Client: How does a binder get a grip on a patch crowded with charged and polar side chains? The target is a PQQ-binding-like beta-propeller repeat protein from Vibrio, possibly just one domain, and the binder is a nanobody.

Target sequence: ALPICFNGQLTSIDLQSGRPMWKRSYSSATDLATDGSRLYLVTDKDHLVAVDARSGTELWSNKKLEYRQLSAPVMINNHVVVGDSEGYLHWLNRSTGEFVAQQLIDDSGFAVSPVVTSGGYVLVTRNGDVKKLTINK

Starting nanobody: DVQLQASGGGSVQAGGSLRLSCVASQNVSSFGSLGWYRQVPGSQRERVALIFSDGPLYAGSVEGRFTISRDNAKNSIYLQMNNLKPEDSAVYYCRALRRDTYWGQGTQVTVSS

Folding the sequences together gives this model.
């Protein structure tokens, strides 16, 4: 299946038939992330949402970061991770959507998602600084 | 469109106090964060204080001396600055965050020794 978010609709398309499998009303401002069984998205109000990739059923929604100008979500181990324009990196449990950690990295903020590397991840701040951090689980 | 109108700057001797105000043209509870930044000529703006839904965050250099607060009924945020020092002299900007980042015009704070 191919998930596409366009014009306020998250649509899953069956690649064999080309027909929609399901549709849900979400406006995403960023790229989607997936682990194959779940989709993760940041809405245009900066709500972080997980949906079941096969059914489109919403599994959890975290609205606590509303309007924090979040980056696209990335998955790091058992976490969904987003940055915000205040320079925080937010770690959420990917199964429940509950916060695990919030780290202030840089007060210039983030415009792009962390890039996952072997053994860590790389952040680029709005000021152009490049930071490499290690994964702690 | 969101407009922020800052006021309350001025000149004061070291040890004095000032209170900055920022009035938003829209409901302040609709922003993800609100706060104050300051800038001296030749430097980048630096964070002074932010207020989130779950409380404030202060720069270490001002903690204990400055207090940020929000009045939703007046669509305003405030920065109470006590025990001012010459290094607090700067142009202070209020900032609100939603889909866009909104800045007020600066208000000058000058602290003489």
């Amino acid at each position: 299946a191919l998930p596409i978010c366009f014009n306020g609709q998250l649509t899953s398309i069956d690649l064999q038939s080309g027909r929609p499998m399901w549709k849900r009303s979400y406006s995403s401002a960023t790229d989607l992330a997936t682990d194959g069984s779940r989709l993760y998205l940041v809405t245009d109000k900066d709500h972080l949402v997980a949906v079941d990739a096969r059914s489109g059923t919403e599994l959890w929604s975290n609205k606590k970061l509303e309007y924090r100008q979040l980056s696209a979500p990335v998955m790091i181990n058992n976490h969904v991770v987003v940055g915000d324009s205040e320079g925080y990196l937010h770690w959420l449990n990917r199964s429940t959507g509950e916060f695990v950690a919030q780290q202030l990295i840089d007060d210039s903020g983030f415009a792009v998602s962390p890039v996952v590397t072997s053994g860590g991840y790389v952040l680029v701040t709005r000021n152009g600084d490049v930071k490499k951090l290690t994964i702690n689980k | 469109d969101v407009q922020l109108q800052a006021s309350g700057g001025g000149s004061v001797q070291a040890g004095g106090s000032l209170r900055l105000s920022c009035v938003a043209s829209q409901n302040v509870s609709s922003f993800g964060s609100l706060g104050w930044y300051r800038q001296v000529p030749g430097s980048q703006r630096e964070r002074v204080a932010l207020i989130f839904s779950d409380g404030p965050l202060y720069a270490g250099s001002v903690e204990g001396r400055f207090t940020i607060s929000r009045d939703n009924a007046k669509n305003s945020i405030y920065l109470q600055m006590n025990n001012l020092k010459p290094e607090d002299s700067a142009v202070y900007y209020c900032r609100a965050l939603r889909r866009d980042t909104y800045w007020g015009q600066g208000t000058q704070v000058t602290v003489s020794s």

Consultant: Polar groups give up water when buried, so they need suitable partners in return. The target's loops mix acidic D44, E66, E86 and D107 with basic K45, K64 and R68, alongside Y67, Q69 and S85. Its strands contribute Y88, Q102 and L104. Numbering is sequential along each chain and follows no antibody scheme. All structures and binding outcomes here are computed, and none is measured.

Client: Would L97A/R99P bind any differently from the starting nanobody?

Consultant: Yes, more weakly, by prediction. In the binder's CDR3, L97 rests against target R68, Q69 and E86. Binder R99 forms a salt bridge with target D44, lies against Y67 and hydrogen-bonds to Q69 through its backbone. Alanine offers less packing surface, while proline removes the charge and the backbone NH. Either could matter, but the variant has no reliable bound model to show new contacts. The start remains the parent sequence, the one that receives the next swaps.

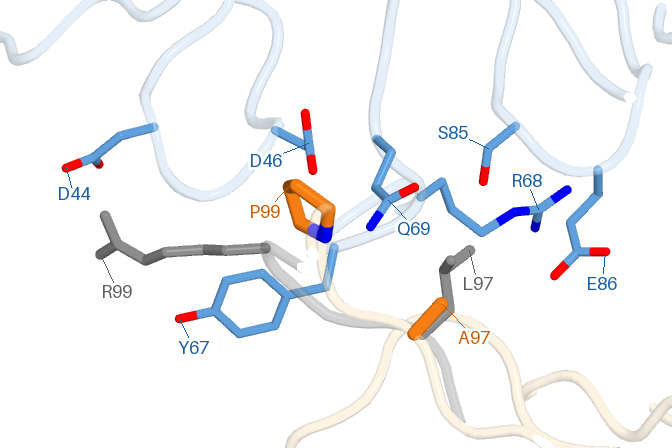
L97A/R99P is overlaid on the parent's pose near target D44, Y67, Q69 and E86, with old side chains gray, new ones orange and target residues blue. Here and below, any dashes link polar atoms that lie close in one sampled model; the text counts only contacts that most of the models share.

Client: Compared with the parent sequence, does R98G/R99I improve binding?

Consultant: No, predicted binding declines. Both CDR3 arginines lie against target Y67 and make backbone hydrogen bonds to Q69. The variant's placement is uncertain, but glycine may loosen that backbone, and isoleucine cannot keep the salt bridge to target D44.

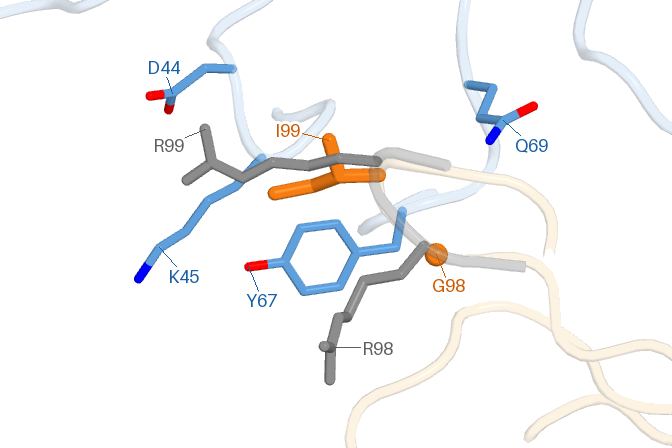
R98G/R99I is overlaid on the parent's pose beside target D44, Y67 and Q69.

Client: What verdict would you give R95S/L97M?

Consultant: Unfavourable; predicted binding goes down. Binder R95, in CDR3, pairs its charge with target E86, which short, neutral serine cannot do. Methionine trades the nearby leucine's branched shape for a more flexible chain. With no dependable pose, the lost charge is only a plausible cause.

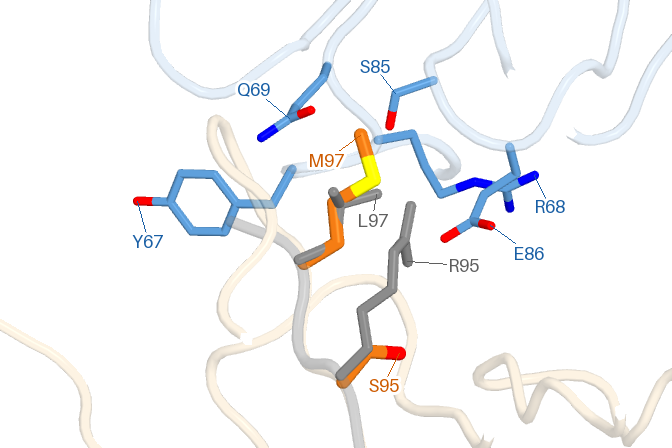
R95S/L97M is superimposed on the parent's pose near target R68, Q69 and E86.

Client: Comment on whether S33R/R98L favours or disfavours binding.

Consultant: It is predicted to disfavour binding. Binder S33, in CDR1, hydrogen-bonds to target E86. Arginine complements that acid in charge, but may be too long for a serine's place. Leucine at 98 could also alter the packing on target Y67. The modelled complex is too uncertain to settle either idea.

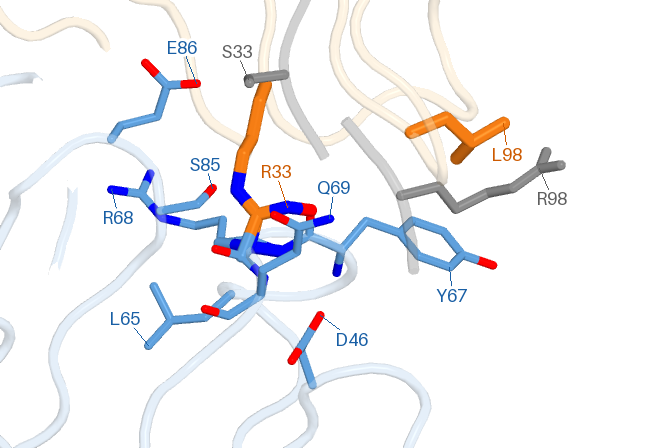
S33R/R98L is shown with target Y67, R68, Q69 and E86.

Client: Would F31K/L97S bind any differently from the parent sequence?

Consultant: Yes, it is expected to bind more weakly. Binder F31, in CDR1, has no consistent target contact, though a lysine there could affect the loop's shape. Serine at 97 is small and polar, and probably cannot cover target R68, Q69 and E86 as leucine does. No trustworthy pose emerges, and the two effects cannot be separated.

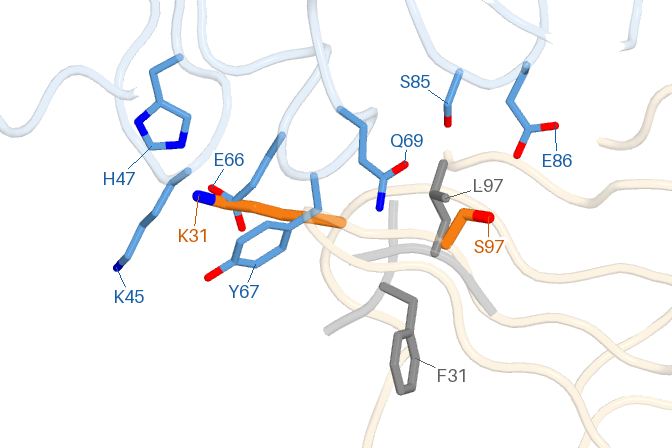
F31K/L97S is overlaid on the parent's pose near target K45, E66, Y67, Q69 and E86.

Client: Against the parent sequence, has binding improved in the F52L/L57R variant?

Consultant: Yes, predicted binding improves greatly, and this becomes the parent sequence. In CDR2, leucine at 52 keeps the phenylalanine's packing against target R68 and Y88. Binder L57 rests on Y88, whereas its arginine replacement only grazes target Y88 and Q102. Binder S33 also gains packing against target E86. The smaller residue at 52 may let the surfaces settle together, but these modest changes do not explain so large a gain, and neither swap can take the credit alone.

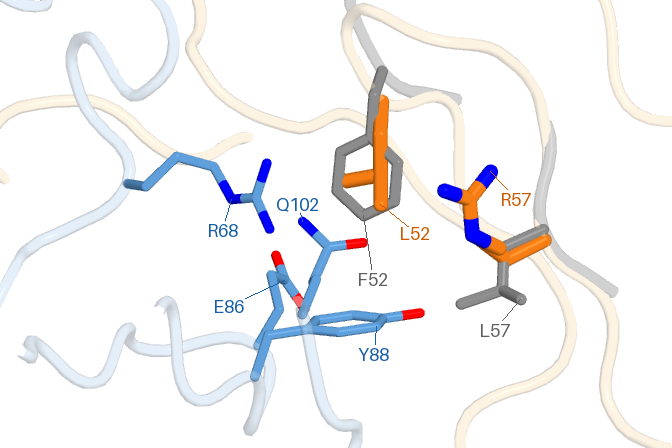
F52L/L57R is shown with target R68, E86, Y88 and Q102.

Client: What is your verdict on G32E/D54Q?

Consultant: Unfavourable; predicted binding falls sharply. Binder G32, in CDR1, brushes target E66, Y67 and R68, and binder D54, in CDR2, just reaches target Q102. Glutamate at 32 adds bulk where there is no side chain, and negative charge near E66, while glutamine at 54 removes a charge. Crowding or repulsion at 32 is a reasonable guess, but the variant cannot be placed with confidence.

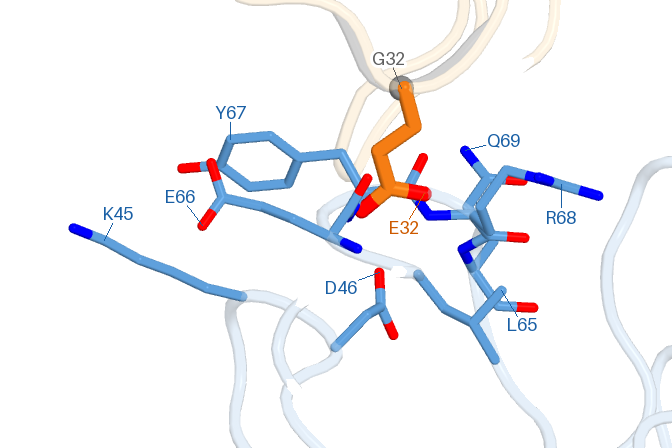
G32E is overlaid on the parent's pose beside target E66, Y67 and R68.

Client: Does L52F/R95P favour or disfavour binding?

Consultant: It strongly disfavours binding in the prediction. Binder L52, lying against target R68 and Y88, returns to the phenylalanine that touches the same pair in the starting design. Proline at 95 cannot form the salt bridge to target E86 and may distort the base of CDR3. Both swaps could contribute, and there is no reliable pose to tell them apart.

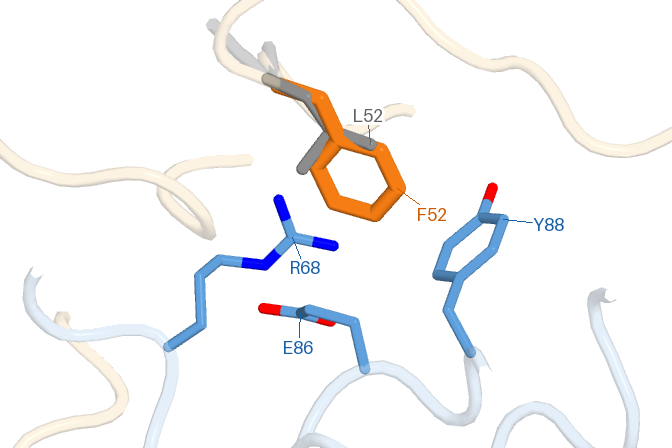
L52F is superimposed on the parent's pose near target R68, E86 and Y88.

Client: Would R95Y/L97Y leave the nanobody binding any differently?

Consultant: Yes, far more weakly, as computed. In this parent, binder R95 pairs with target E86, and binder L97 nestles against target R68, Q69, S85 and E86. Tyrosine can donate a hydrogen bond but supplies no positive charge, and two large rings may crowd the space around E86. The variant's own contacts remain unresolved.

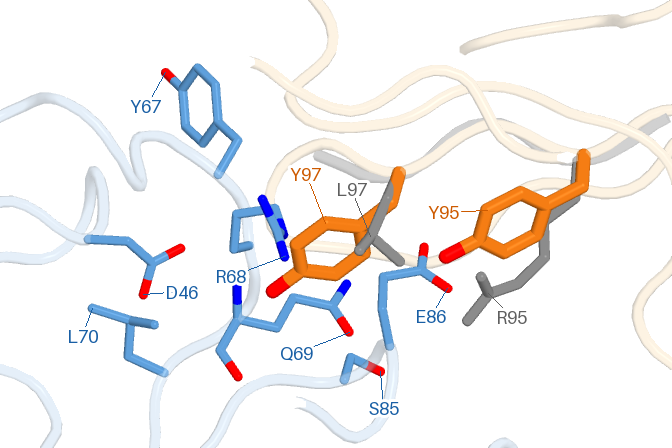
R95Y/L97Y is overlaid on the parent's pose near target R68, Q69, S85 and E86.

Client: Could you tell me if L52H/T101I improves on the parent sequence?

Consultant: Yes, predicted binding improves, and this variant is the new parent sequence. Histidine at 52 keeps the leucine's packing on target R68 and Y88 and adds hydrogen bonds to R68 and E86. Its ring can both accept and donate a hydrogen bond, which plausibly suits a place between a base and an acid. In CDR3, binder T101 hydrogen-bonds to target Q69, while isoleucine there makes no lasting contact.

Elsewhere, the binder's framework R47 trades its salt bridge with target E86 for packing against it, and gains a hydrogen bond to the backbone of target D107. Binder S33 loses its packing on E86. The histidine is an appealing explanation for the gain, but no variant isolates it.

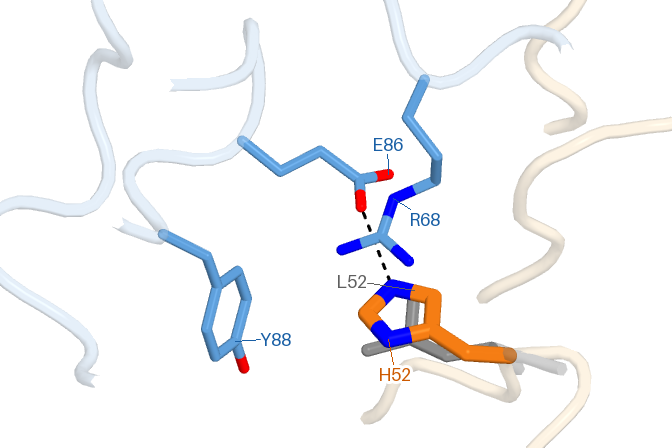
L52H is shown with target R68, E86 and Y88.

Client: What verdict does G32Y/L97F get?

Consultant: Unfavourable; computed binding drops a long way. Binder G32 sits at the edge of target E66, Y67 and R68, and binder L97 fits against target R68, Q69 and E86. Both swaps add aromatic bulk beside the same target loop, which may hold the surfaces apart, though no convincing bound model is available to check.

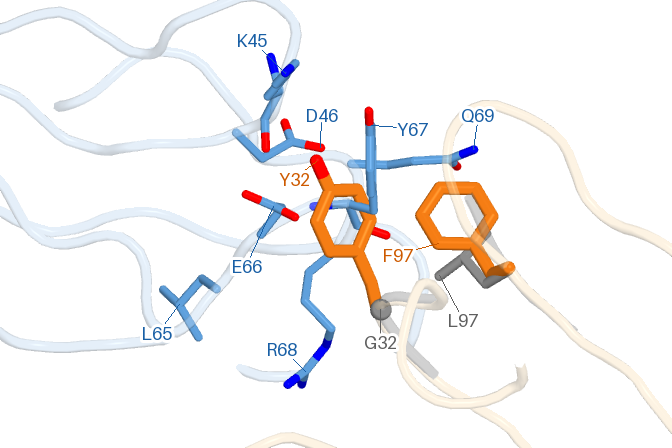
G32Y/L97F is overlaid on the parent's pose beside target E66, Y67, R68 and Q69.

Client: Comment on whether S33G/R98N helps or hinders binding.

Consultant: It is predicted to hinder binding severely. Glycine lacks the hydroxyl with which binder S33 bonds to target E86. Asparagine could in principle keep the backbone bond from binder R98 to target Q69, but has less length to lay against Y67. These are inferences from the parent, since the variant's position is uncertain.

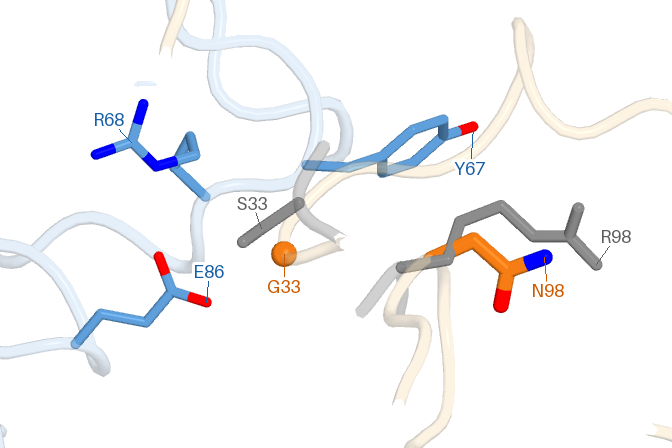
S33G/R98N is superimposed on the parent's pose near target Y67, R68 and E86.

Client: Would L97W/R98I bind any differently from the parent sequence?

Consultant: Yes, much more weakly, by prediction. Tryptophan is probably too large for the leucine's place against target R68, Q69 and E86. Isoleucine at 98 branches close to the backbone and may disturb both the packing on target Y67 and the bond to Q69. The model gives no dependable contacts for either new residue.

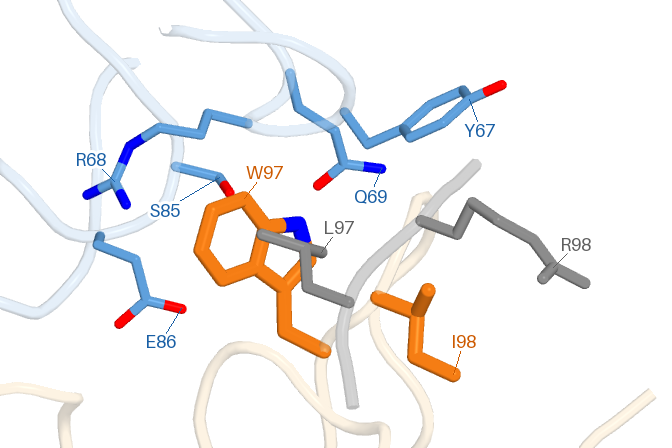
L97W/R98I is shown with target Y67, R68, Q69 and E86.

Client: Compared with the parent sequence, is binding better with L50N/H52Q?

Consultant: No, predicted binding declines steeply. Binder L50, in CDR2, rests against target E86, and asparagine replaces that nonpolar surface with an amide needing partners of its own. Glutamine at 52 can donate and accept hydrogen bonds, but may not reproduce the way the histidine ring bonds to target R68 and E86 while lying against Y88. Without a settled pose, the blame cannot be divided.

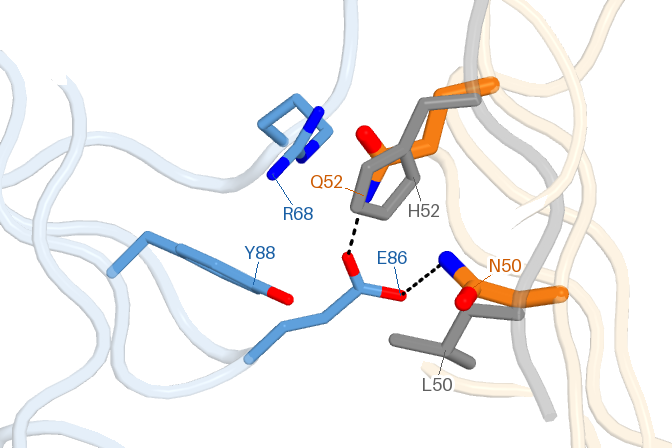
L50N/H52Q is shown with target R68, E86 and Y88.

Client: What verdict would you give R95N/D100L?

Consultant: Unfavourable; expected binding goes down greatly. Asparagine is neutral and cannot replace the salt bridge from binder R95 to target E86. Binder D100, in CDR3, only skims target Q69, so leucine there might act through the loop's shape. The bound arrangement is unclear, though the loss fits every other variant that removes R95.

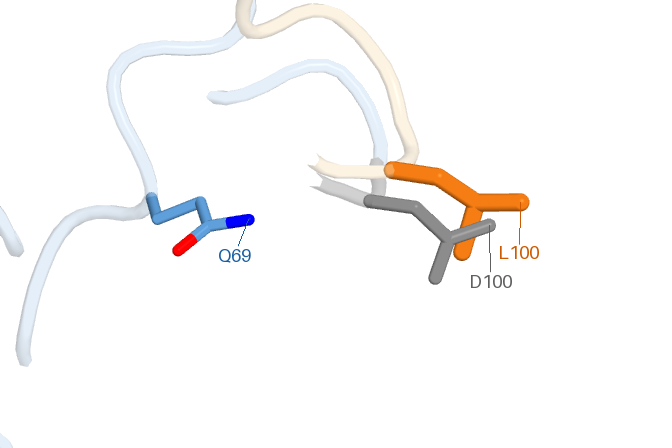
D100L is overlaid on the parent's pose beside target Q69.

Client: Which design comes out best overall?

Consultant: The one carrying F52H/L57R/T101I relative to the start. It is predicted to bind far better than the starting nanobody, with moderate confidence in the modelled interface.

Final nanobody: DVQLQASGGGSVQAGGSLRLSCVASQNVSSFGSLGWYRQVPGSQRERVALIHSDGPRYAGSVEGRFTISRDNAKNSIYLQMNNLKPEDSAVYYCRALRRDIYWGQGTQVTVSS

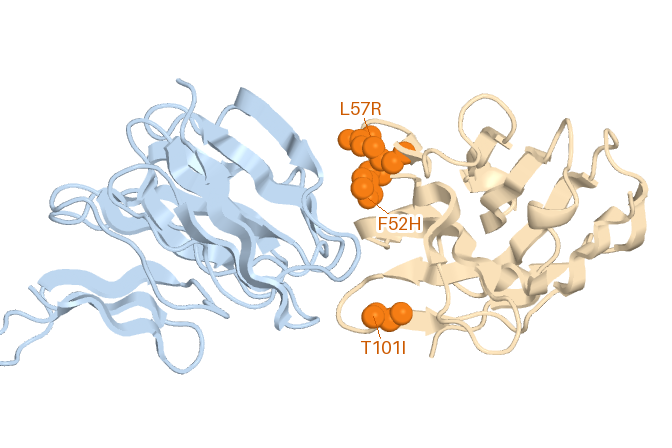
The whole final complex is shown with the target pale blue, the binder pale orange and the side chains of F52H/L57R/T101I as orange spheres.

Client: So what does this target want from a binder?

Consultant: The predictions favour surrounding target E86 with complementary binder side chains: a positive charge from R95, hydrogen bonds from small S33 and from H52, and packing from L50 and L97. Binder R47 bonds to the backbones of target E86 and D107 and forms a salt bridge with D107. Binder R98 and R99 lay long side chains against target Y67 and hold Q69 through their backbones; the starting salt bridge to target D44 is absent from the final model.

In CDR2, the predictions favour a compact, hydrogen-bonding ring at 52 among target R68, E86 and Y88, together with arginine at 57, which in the final model rests on target Y88 and hydrogen-bonds to Q102.

They disfavour variants that remove the charge at binder position 95, put large side chains in place of G32, exchange L97 for something smaller, more flexible or aromatic, or replace S33, L50, R98 or R99. Because all the swaps come in pairs, each of these single-position preferences is an inference.